# Reshaping a Minibinder Against a DUF86 Protein

The surface covered by this minibinder was largely helical, with hydrophobic side chains bordered by charged ones and a loop along one edge. It belonged to a DUF86 domain-containing protein from Acetobacteraceae. Every structure and binding effect we will follow was computed, and none was measured.

Target sequence: MPRSPEERLQDIREAATDLRDFVGSIETAAFHRIPHADRMGFRALKNALTELGEAVKALPADIVARHPRIDWKGFAGLRDLVTHQYFGLDTKRLLPIIQTEIPALLVAVEIELRLEDSSS

Starting binder, 65 residues: MLKEDVIEAMKELFEELASNVNLPGLRLDVYIERIKEAKSEEEIFEIAGEFIKDVKEYASKFLNQ

Modelled complex:
């Protein structure tokens, strides 16, 4: 069965929350060292960013259109950003996304999840 | 006509966010009052858009400490 829009929103919430919590649990300098010194952190970041980008790409256009202040193209491009970082992960570009854009994304996702619960 | 269940769901969401101690200084009370006065889903999404803008600005200020 294909995943529903609600299931896609839940996927986004999980990946975005994981990213926010991970970055919030470590010092900024440690985050920037991940590509060179933290192989498990590197794998975790790449996996969460890929899952987030794939779930955003799968959202219906009407959900996307309701939240024009969210950088949907930026989130959808996260997989490409991570993949094109051949010699490492560009943590300088990623950190502001995780710290500013992801909290905004989570607001939009929670609104949509609450509207789905209220629509029945 | 705006559905009352949508207004209540948005109010509950914003109240949950207001209980989040990690976002001090965000004016959630202003947004809750605007949600209560909203007359259409379009107004709800406009209010949400402004809230999202403030969340980004708050987060950006935290990073610039």
């Amino acid at each position: 069965m294909p995943r529903s829009p609600e299931e896609r929103l839940q996927d986004i919430r999980e990946a975005a929350t994981d990213l926010r919590d991970f970055v919030g649990s470590i010092e900024t300098a440690a985050f920037h060292r991940i590509p060179h010194a933290d192989r498990m952190g590197f794998r975790a970041l790449k996996n969460a960013l890929t899952e987030l980008g794939e779930a955003v790409k799968a959202l219906p256009a009407d959900i996307v259109a309701r939240h024009p202040r969210i950088d949907w193209k930026g989130f959808a491009g996260l997989r490409d950003l991570v993949t094109h970082q051949y010699f490492g992960l560009d943590t300088k570009r990623l950190l502001p996304i995780i710290q500013t854009e992801i909290p905004a994304l989570l607001v939009a996702v929670e609104i949509e999840l609450r509207l789905e619960d209220s629509s029945s | 006509m705006l559905k009352e269940d949508v207004i209540e769901a948005m109010k509950e969401l914003f109240e949950e966010l207001a209980s989040n101690v990690n976002l001090p200084g965000l004016r959630l009370d202003v947004y809750i009052e605007r949600i209560k006065e909203a007359k259409s889903e379009e107004e709800i999404f406009e209010i949400a858009g402004e809230f999202i803008k403030d969340v980004k600005e708050y987060a950006s200020k935290f990073l610039n400490q």

From binder helix 1, Val6, Met10 and Leu13 lay along the target's Glu110, Ile111 and Leu115. From helix 3, Phe45, Phe51 and Ile52 supplied hydrophobic packing, and Lys56 paired with the target's Glu101. Each design was made by mutating the best binder so far, which we will call the parent sequence.

## 1. Positions 10 and 12

Changing methionine 10 to alanine and glutamate 12 to lysine was predicted to be deleterious. Met10 had rested on the target's Ile111, while Glu12 had grazed its Arg114. The variant could not be placed reliably. Lost hydrophobic bulk and a new positive charge near arginine were both plausible causes.

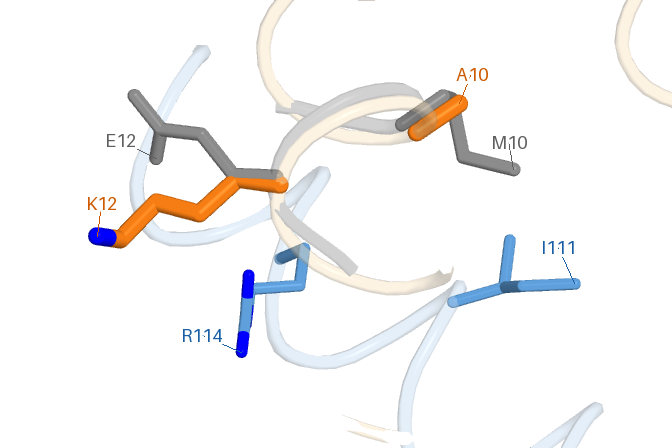
Methionine 10 to alanine and glutamate 12 to lysine on the parent's pose, with old side chains gray, new ones orange, and target Ile111 and Arg114 blue. Throughout, dashed lines are the polar contacts of just the one model drawn; some don't hold up in repeat predictions, and the text doesn't count them.

## 2. Positions 9 and 56

Alanine 9 to lysine, with lysine 56 to alanine, came out behind in the prediction. Lys56 had hydrogen-bonded to the target's Arg69 backbone, formed a salt bridge with its Glu101 and packed on its Ala104. An alanine side chain offered no such polar chemistry, and Lys9 put positive charge near the target's Arg114. Either could explain why no dependable pose emerged.

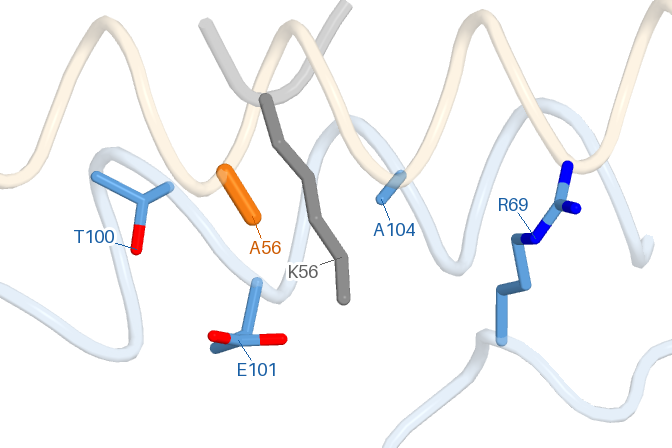
Lysine 56 to alanine beside target Arg69, Glu101 and Ala104.

## 3. Position 53

Lysine 53 to glutamate was predicted to be neutral. On helix 3, the lysine had only brushed the target's Arg69, whereas the glutamate packed against it. Opposite charges brought no evident gain, and the starting binder remained the parent sequence.

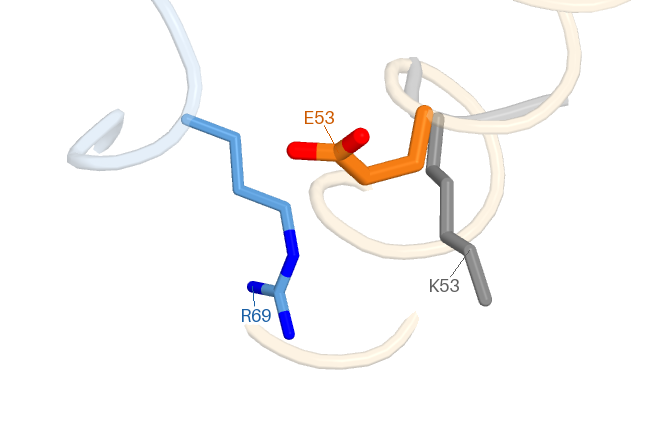
Lysine 53 to glutamate next to target Arg69.

## 4. Position 17

The calculation favored leucine 17 to asparagine. Leu17, on helix 1, had made no lasting contact, but the new amide hydrogen-bonded to the target's Arg20, suggesting that a polar group suited this spot. Farther along the helix, binder Asp5 gained packing on target Leu115 and a hydrogen bond to target Ser118, and binder Val6 reached target Ile111. This design became the parent sequence.

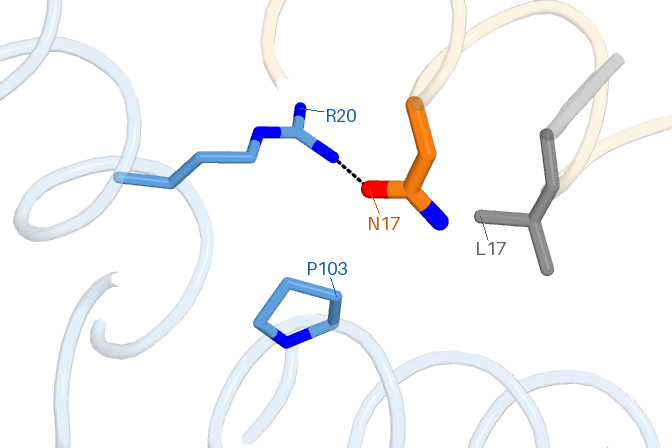
Leucine 17 to asparagine near target Arg20 and Pro103, with the old binder laid onto the new pose.

## 5. Positions 12 and 52

Together, glutamate 12 to lysine and isoleucine 52 to arginine were predicted to be severely damaging. Glu12 had by now formed a salt bridge with the target's Arg114, and Ile52 had nestled among target Ile70, Ala104, Val107 and Ala108. No convincing complex remained. Arginine probably fitted that nonpolar patch poorly, although the charge reversal at position 12 may also have contributed.

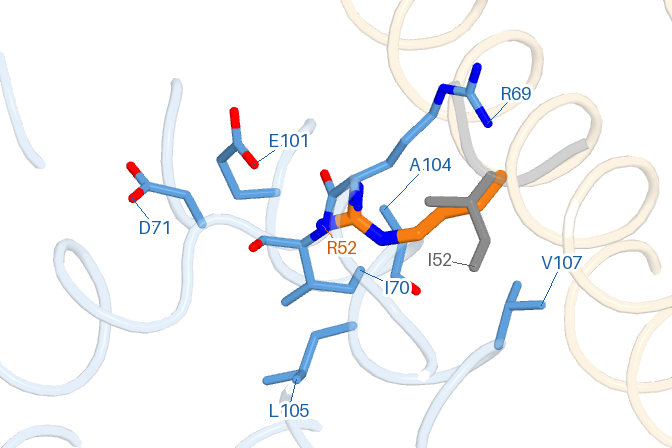
Isoleucine 52 to arginine on the parent's pose, among target Ile70, Ala104 and Val107.

## 6. Positions 45 and 59

Phenylalanine 45 to isoleucine, paired with alanine 59 to leucine, was computed to be unfavorable. The Phe45 ring had lain against the target's Arg66, His67 and Leu115, while binder Ala59 had met target Thr100. The binder's placement became uncertain, perhaps from losing a flat ring at one end of helix 3 or adding bulk toward the other.

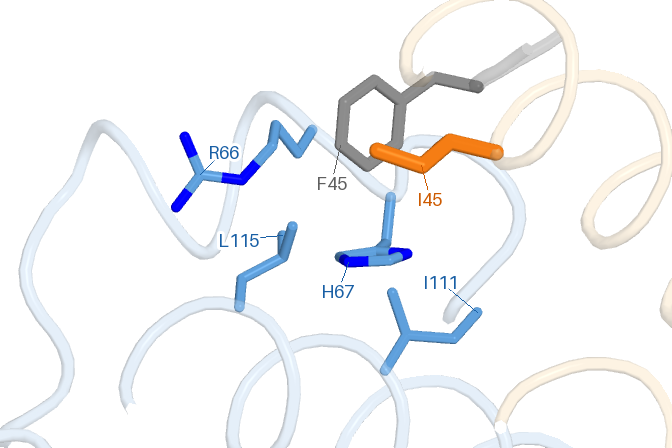
Phenylalanine 45 to isoleucine beside target Arg66, His67 and Leu115.

## 7. Position 56

Lysine 56 to arginine was predicted to be tolerated, with no clear gain. Arginine kept the hydrogen bond to the target's Arg69 backbone and the salt bridge to its Glu101, and also reached its Thr100. Elsewhere, binder Phe45 lost touch with target Leu115. Either long, positive side chain apparently served, and the parent sequence kept lysine.

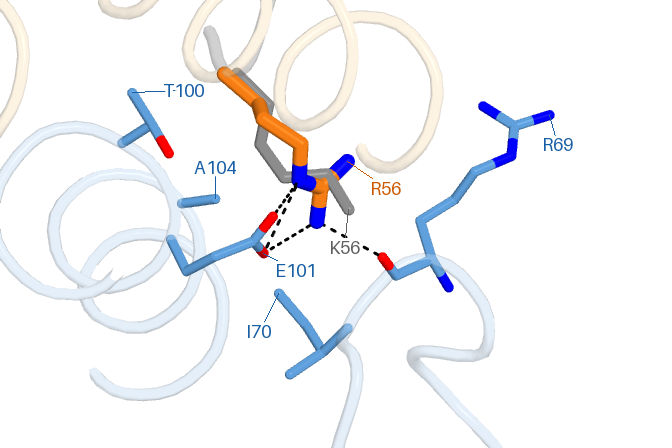
Lysine 56 to arginine with target Arg69, Thr100 and Glu101.

## 8. Positions 17 and 56

The calculation strongly disfavored asparagine 17 to tyrosine combined with lysine 56 to tyrosine. Asn17 had hydrogen-bonded to the target's Arg20, and binder Lys56 had linked the target's Arg69 backbone and Glu101. With bulky, uncharged rings in their place, no trustworthy pose was found. Disruption of either polar site could have been responsible.

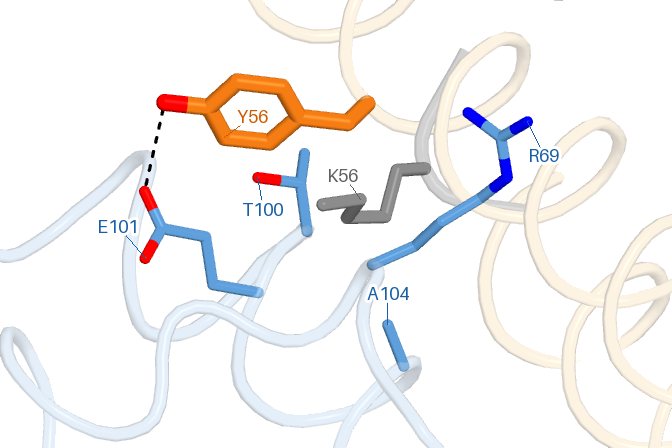
Lysine 56 to tyrosine near target Arg69, Glu101 and Ala104.

## 9. Positions 5 and 45

Aspartate 5 to glutamate and phenylalanine 45 to methionine came out far behind in the prediction. Asp5 had hydrogen-bonded to the target's Ser118 and leaned on its Arg114 and Leu115, while binder Phe45 had covered target Arg66 and His67. The mutations preserved charge and hydrophobic character, yet the pose was unresolved, hinting that length or shape mattered at one or both sites.

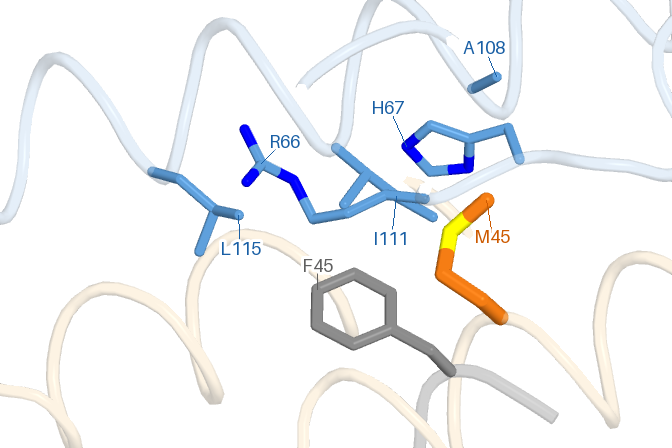
Phenylalanine 45 to methionine on the parent's pose, beside target Arg66, His67 and Leu115.

## 10. Positions 16 and 63

Mutating glutamate 16 to aspartate and leucine 63 to histidine was predicted to be beneficial. Either acid at position 16 only skimmed the target's Arg20. Near the end of helix 3, Leu63 had touched target Pro96, Gln99 and Thr100, whereas histidine concentrated on Gln99 and hydrogen-bonded to it. That polar pairing may have helped, but neither mutation was tested alone. Both entered the parent sequence.

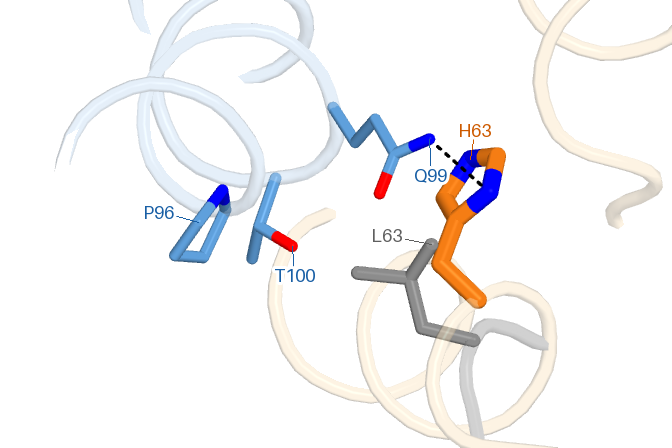
Leucine 63 to histidine alongside target Pro96, Gln99 and Thr100.

## 11. Positions 8 and 9

Glutamate 8 to glutamine, with alanine 9 to tyrosine, was computed to be highly unfavorable. Glu8 had rested against the target's Arg114, and binder Ala9 against target Glu110 and Ile111. The variant had no reliable placement. Tyrosine may have been too large for a space that held a methyl group, and removing negative charge beside arginine may have cost something too.

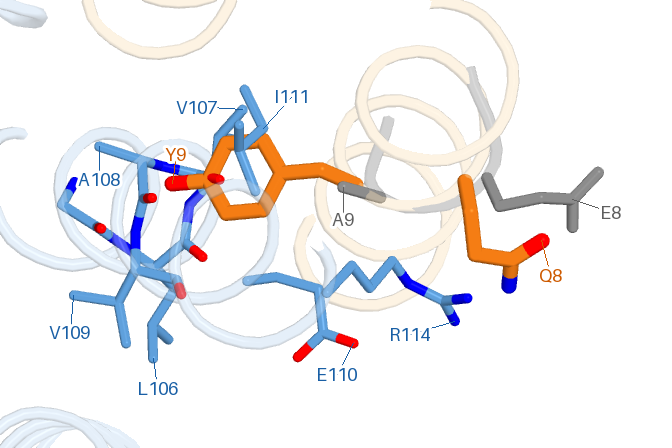
Glutamate 8 to glutamine and alanine 9 to tyrosine on the parent's pose, facing target Glu110, Ile111 and Arg114.

## 12. Position 13

On its own, leucine 13 to phenylalanine was predicted to be strongly deleterious. Leu13 had fitted against the target's Leu106, Val107 and Glu110, and with the ring in its place no credible pose survived. Both side chains were hydrophobic, so size or shape was the likely problem.

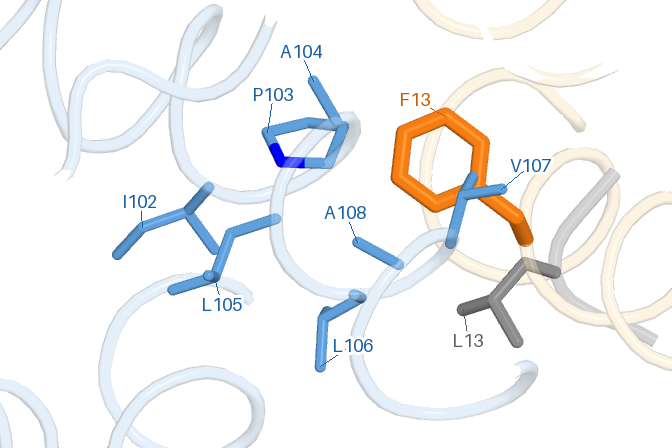
Leucine 13 to phenylalanine on the parent's pose, near target Pro103, Leu106 and Val107.

## 13. Positions 20 and 46

Asparagine 20 to histidine and glutamate 46 to tyrosine came out ahead in the prediction. In a binder loop, His20 lay against the target's Arg20, as asparagine had. On helix 3, Tyr46 gave up glutamate's salt bridge to target Arg69 and found no steady partner, while binder Ile52 gained packing on that arginine. These contacts did not readily explain the improvement. Both mutations were carried forward.

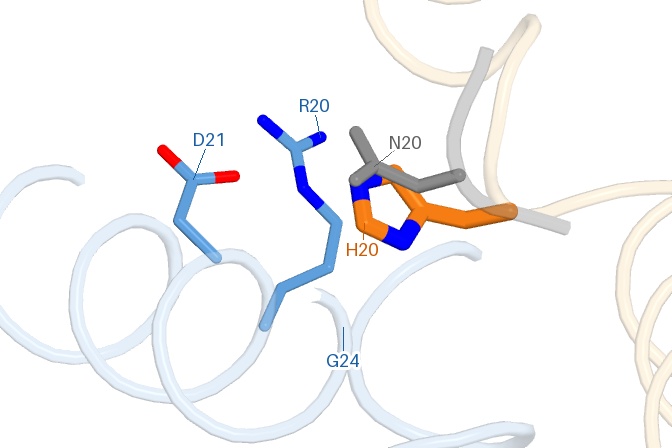
Asparagine 20 to histidine by target Arg20, Asp21 and Gly24.

## 14. Positions 51 and 56

Phenylalanine 51 to methionine, together with lysine 56 to histidine, was heavily disfavored by the calculation. Phe51 had covered the target's Val107, and binder Lys56 had held target Glu101 and the Arg69 backbone. The new complex was poorly defined. Histidine, shorter and mostly uncharged, probably could not stand in for lysine, though losing the Phe51 ring may also have mattered.

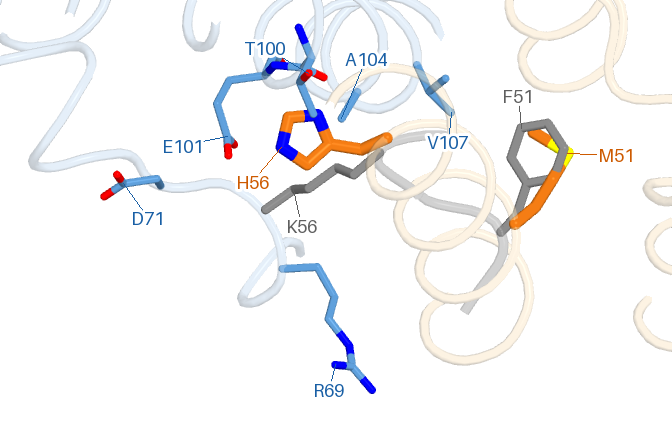
Phenylalanine 51 to methionine and lysine 56 to histidine on the parent's pose, with target Arg69, Glu101 and Val107.

## 15. Positions 9 and 45

Changing alanine 9 to serine and phenylalanine 45 to asparagine was predicted to be very damaging. Ala9 had sat against the target's Glu110 and Ile111, and binder Phe45 against target Arg66 and His67. Both mutations put polar groups where nonpolar ones had packed, which may be why the binder found no settled position.

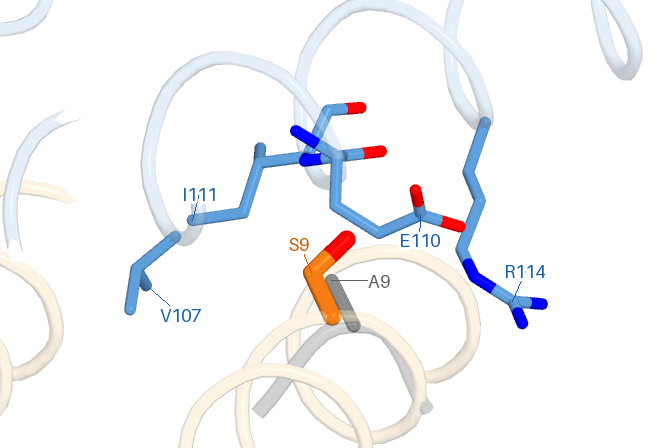
Alanine 9 to serine on the parent's pose, opposite target Glu110 and Ile111.

## 16. Position 53

In the updated parent sequence, lysine 53 to glutamate was predicted to be neutral. A like-charge encounter with the target's Arg69 became a salt bridge, but binder Ile52 lost its packing on that arginine. The effects may have cancelled, or charge here may simply have mattered little, as design 3 suggested. Lysine stayed.

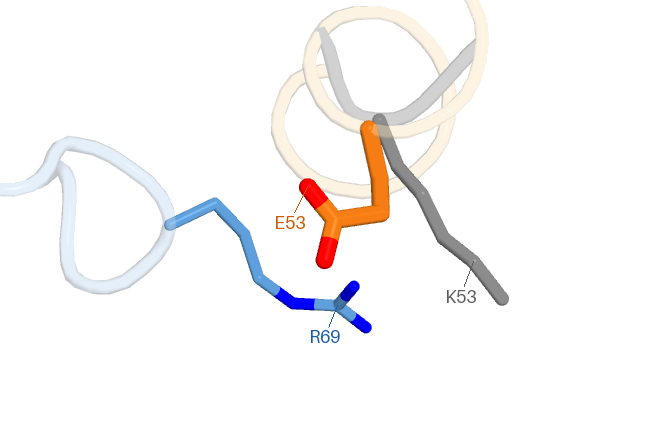
Lysine 53 to glutamate facing target Arg69.

## 17. Positions 16 and 45

Aspartate 16 to glutamate, with phenylalanine 45 to tyrosine, was computed to be strongly unfavorable. Glu16 kept the salt bridge that Asp16 had by then formed with target Arg20, and binder Tyr45 still lay on target Arg66 and His67. The contacts therefore left the loss unexplained, and the longer acid could not be separated from the added hydroxyl.

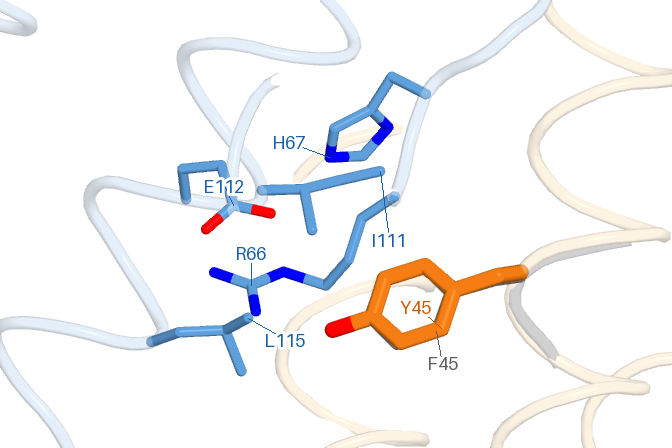
Phenylalanine 45 to tyrosine beside target Arg66, His67 and Glu112.

## 18. Positions 13 and 17

The design combining leucine 13 to asparagine and asparagine 17 to tyrosine came out far behind in the prediction. Asn13 kept target Val107 but lost target Leu106 and Glu110. Binder Tyr17 still touched target Pro103 but lacked the hydrogen bond to target Arg20. The pose shifted, and binder Asp5 and Ile52 lost packing too, suggesting that the disturbance spread across the interface.

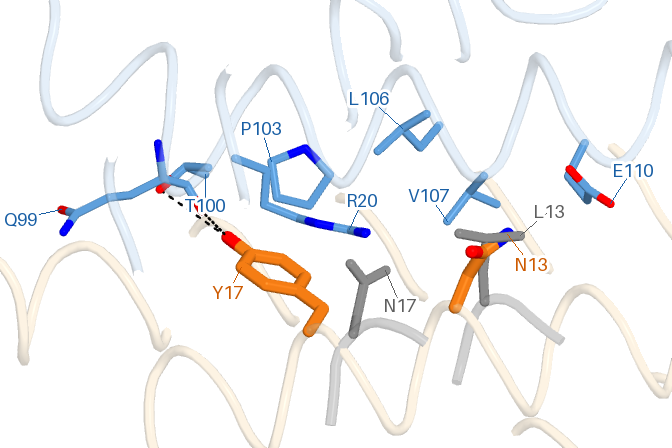
Leucine 13 to asparagine and asparagine 17 to tyrosine, with target Arg20, Pro103, Leu106 and Val107.

## 19. Position 8

The calculation sharply disfavored glutamate 8 to lysine. Both side chains lay against the target's Arg114, so the contact persisted while its charge pairing changed. Repulsion between lysine and arginine was the natural inference.

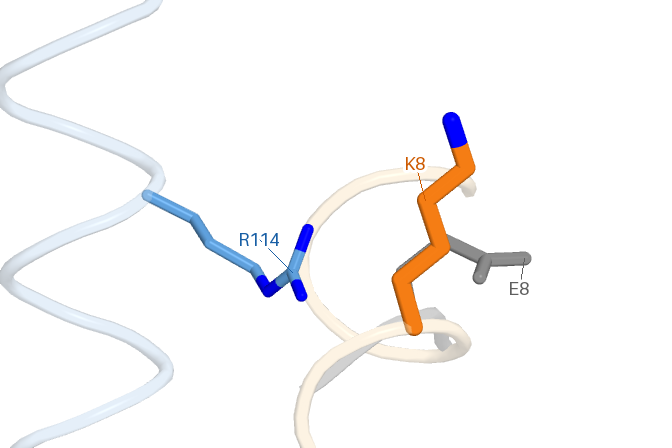
Glutamate 8 to lysine next to target Arg114.

## What the target wanted from a binder

Design 13 was the best overall and came out far ahead of the start in the prediction. It carried glutamate 16 to aspartate, leucine 17 to asparagine, asparagine 20 to histidine, glutamate 46 to tyrosine and leucine 63 to histidine, and its interface was modelled with confidence.

Final sequence: MLKEDVIEAMKELFEDNASHVNLPGLRLDVYIERIKEAKSEEEIFYIAGEFIKDVKEYASKFHNQ

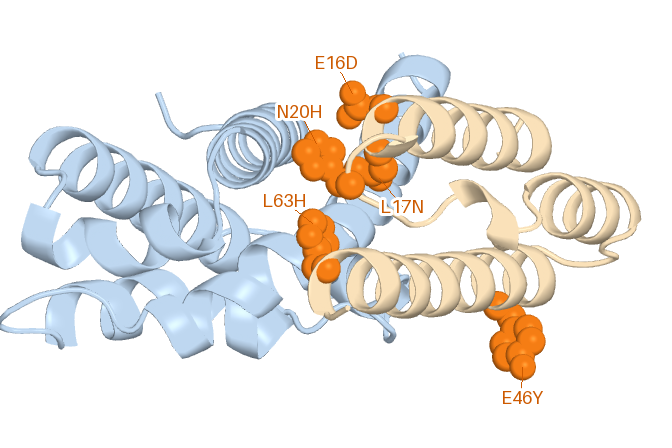
The final complex, with the target pale blue, the binder pale orange and side chains that differ from the start as orange spheres.

The predictions favored a closely fitted nonpolar center: binder Ala9 against target Ile111, binder Leu13, Phe51 and Ile52 around target Val107, and binder Phe45 against target Arg66 and His67. Of these, only position 13 was tested alone, and leucine was much preferred to phenylalanine.

Around that center, they favored matched polar partners: asparagine at 17 for target Arg20, glutamate at 8 for target Arg114, and lysine or arginine at 56 for target Glu101 and the Arg69 backbone. Binder Asp16 and His20 near target Arg20, binder His63 on target Gln99, and binder Tyr46 were supported only through paired mutations. Position 53 accepted either charge.

The predictions argued most directly against lysine at 8 and phenylalanine at 13. With less certainty, because the mutations came in pairs, they also discouraged enlarging Ala9, shrinking Met10, placing positive charge at 12 or 52, putting tyrosine at 17, replacing Phe45 and removing the positive charge at 56.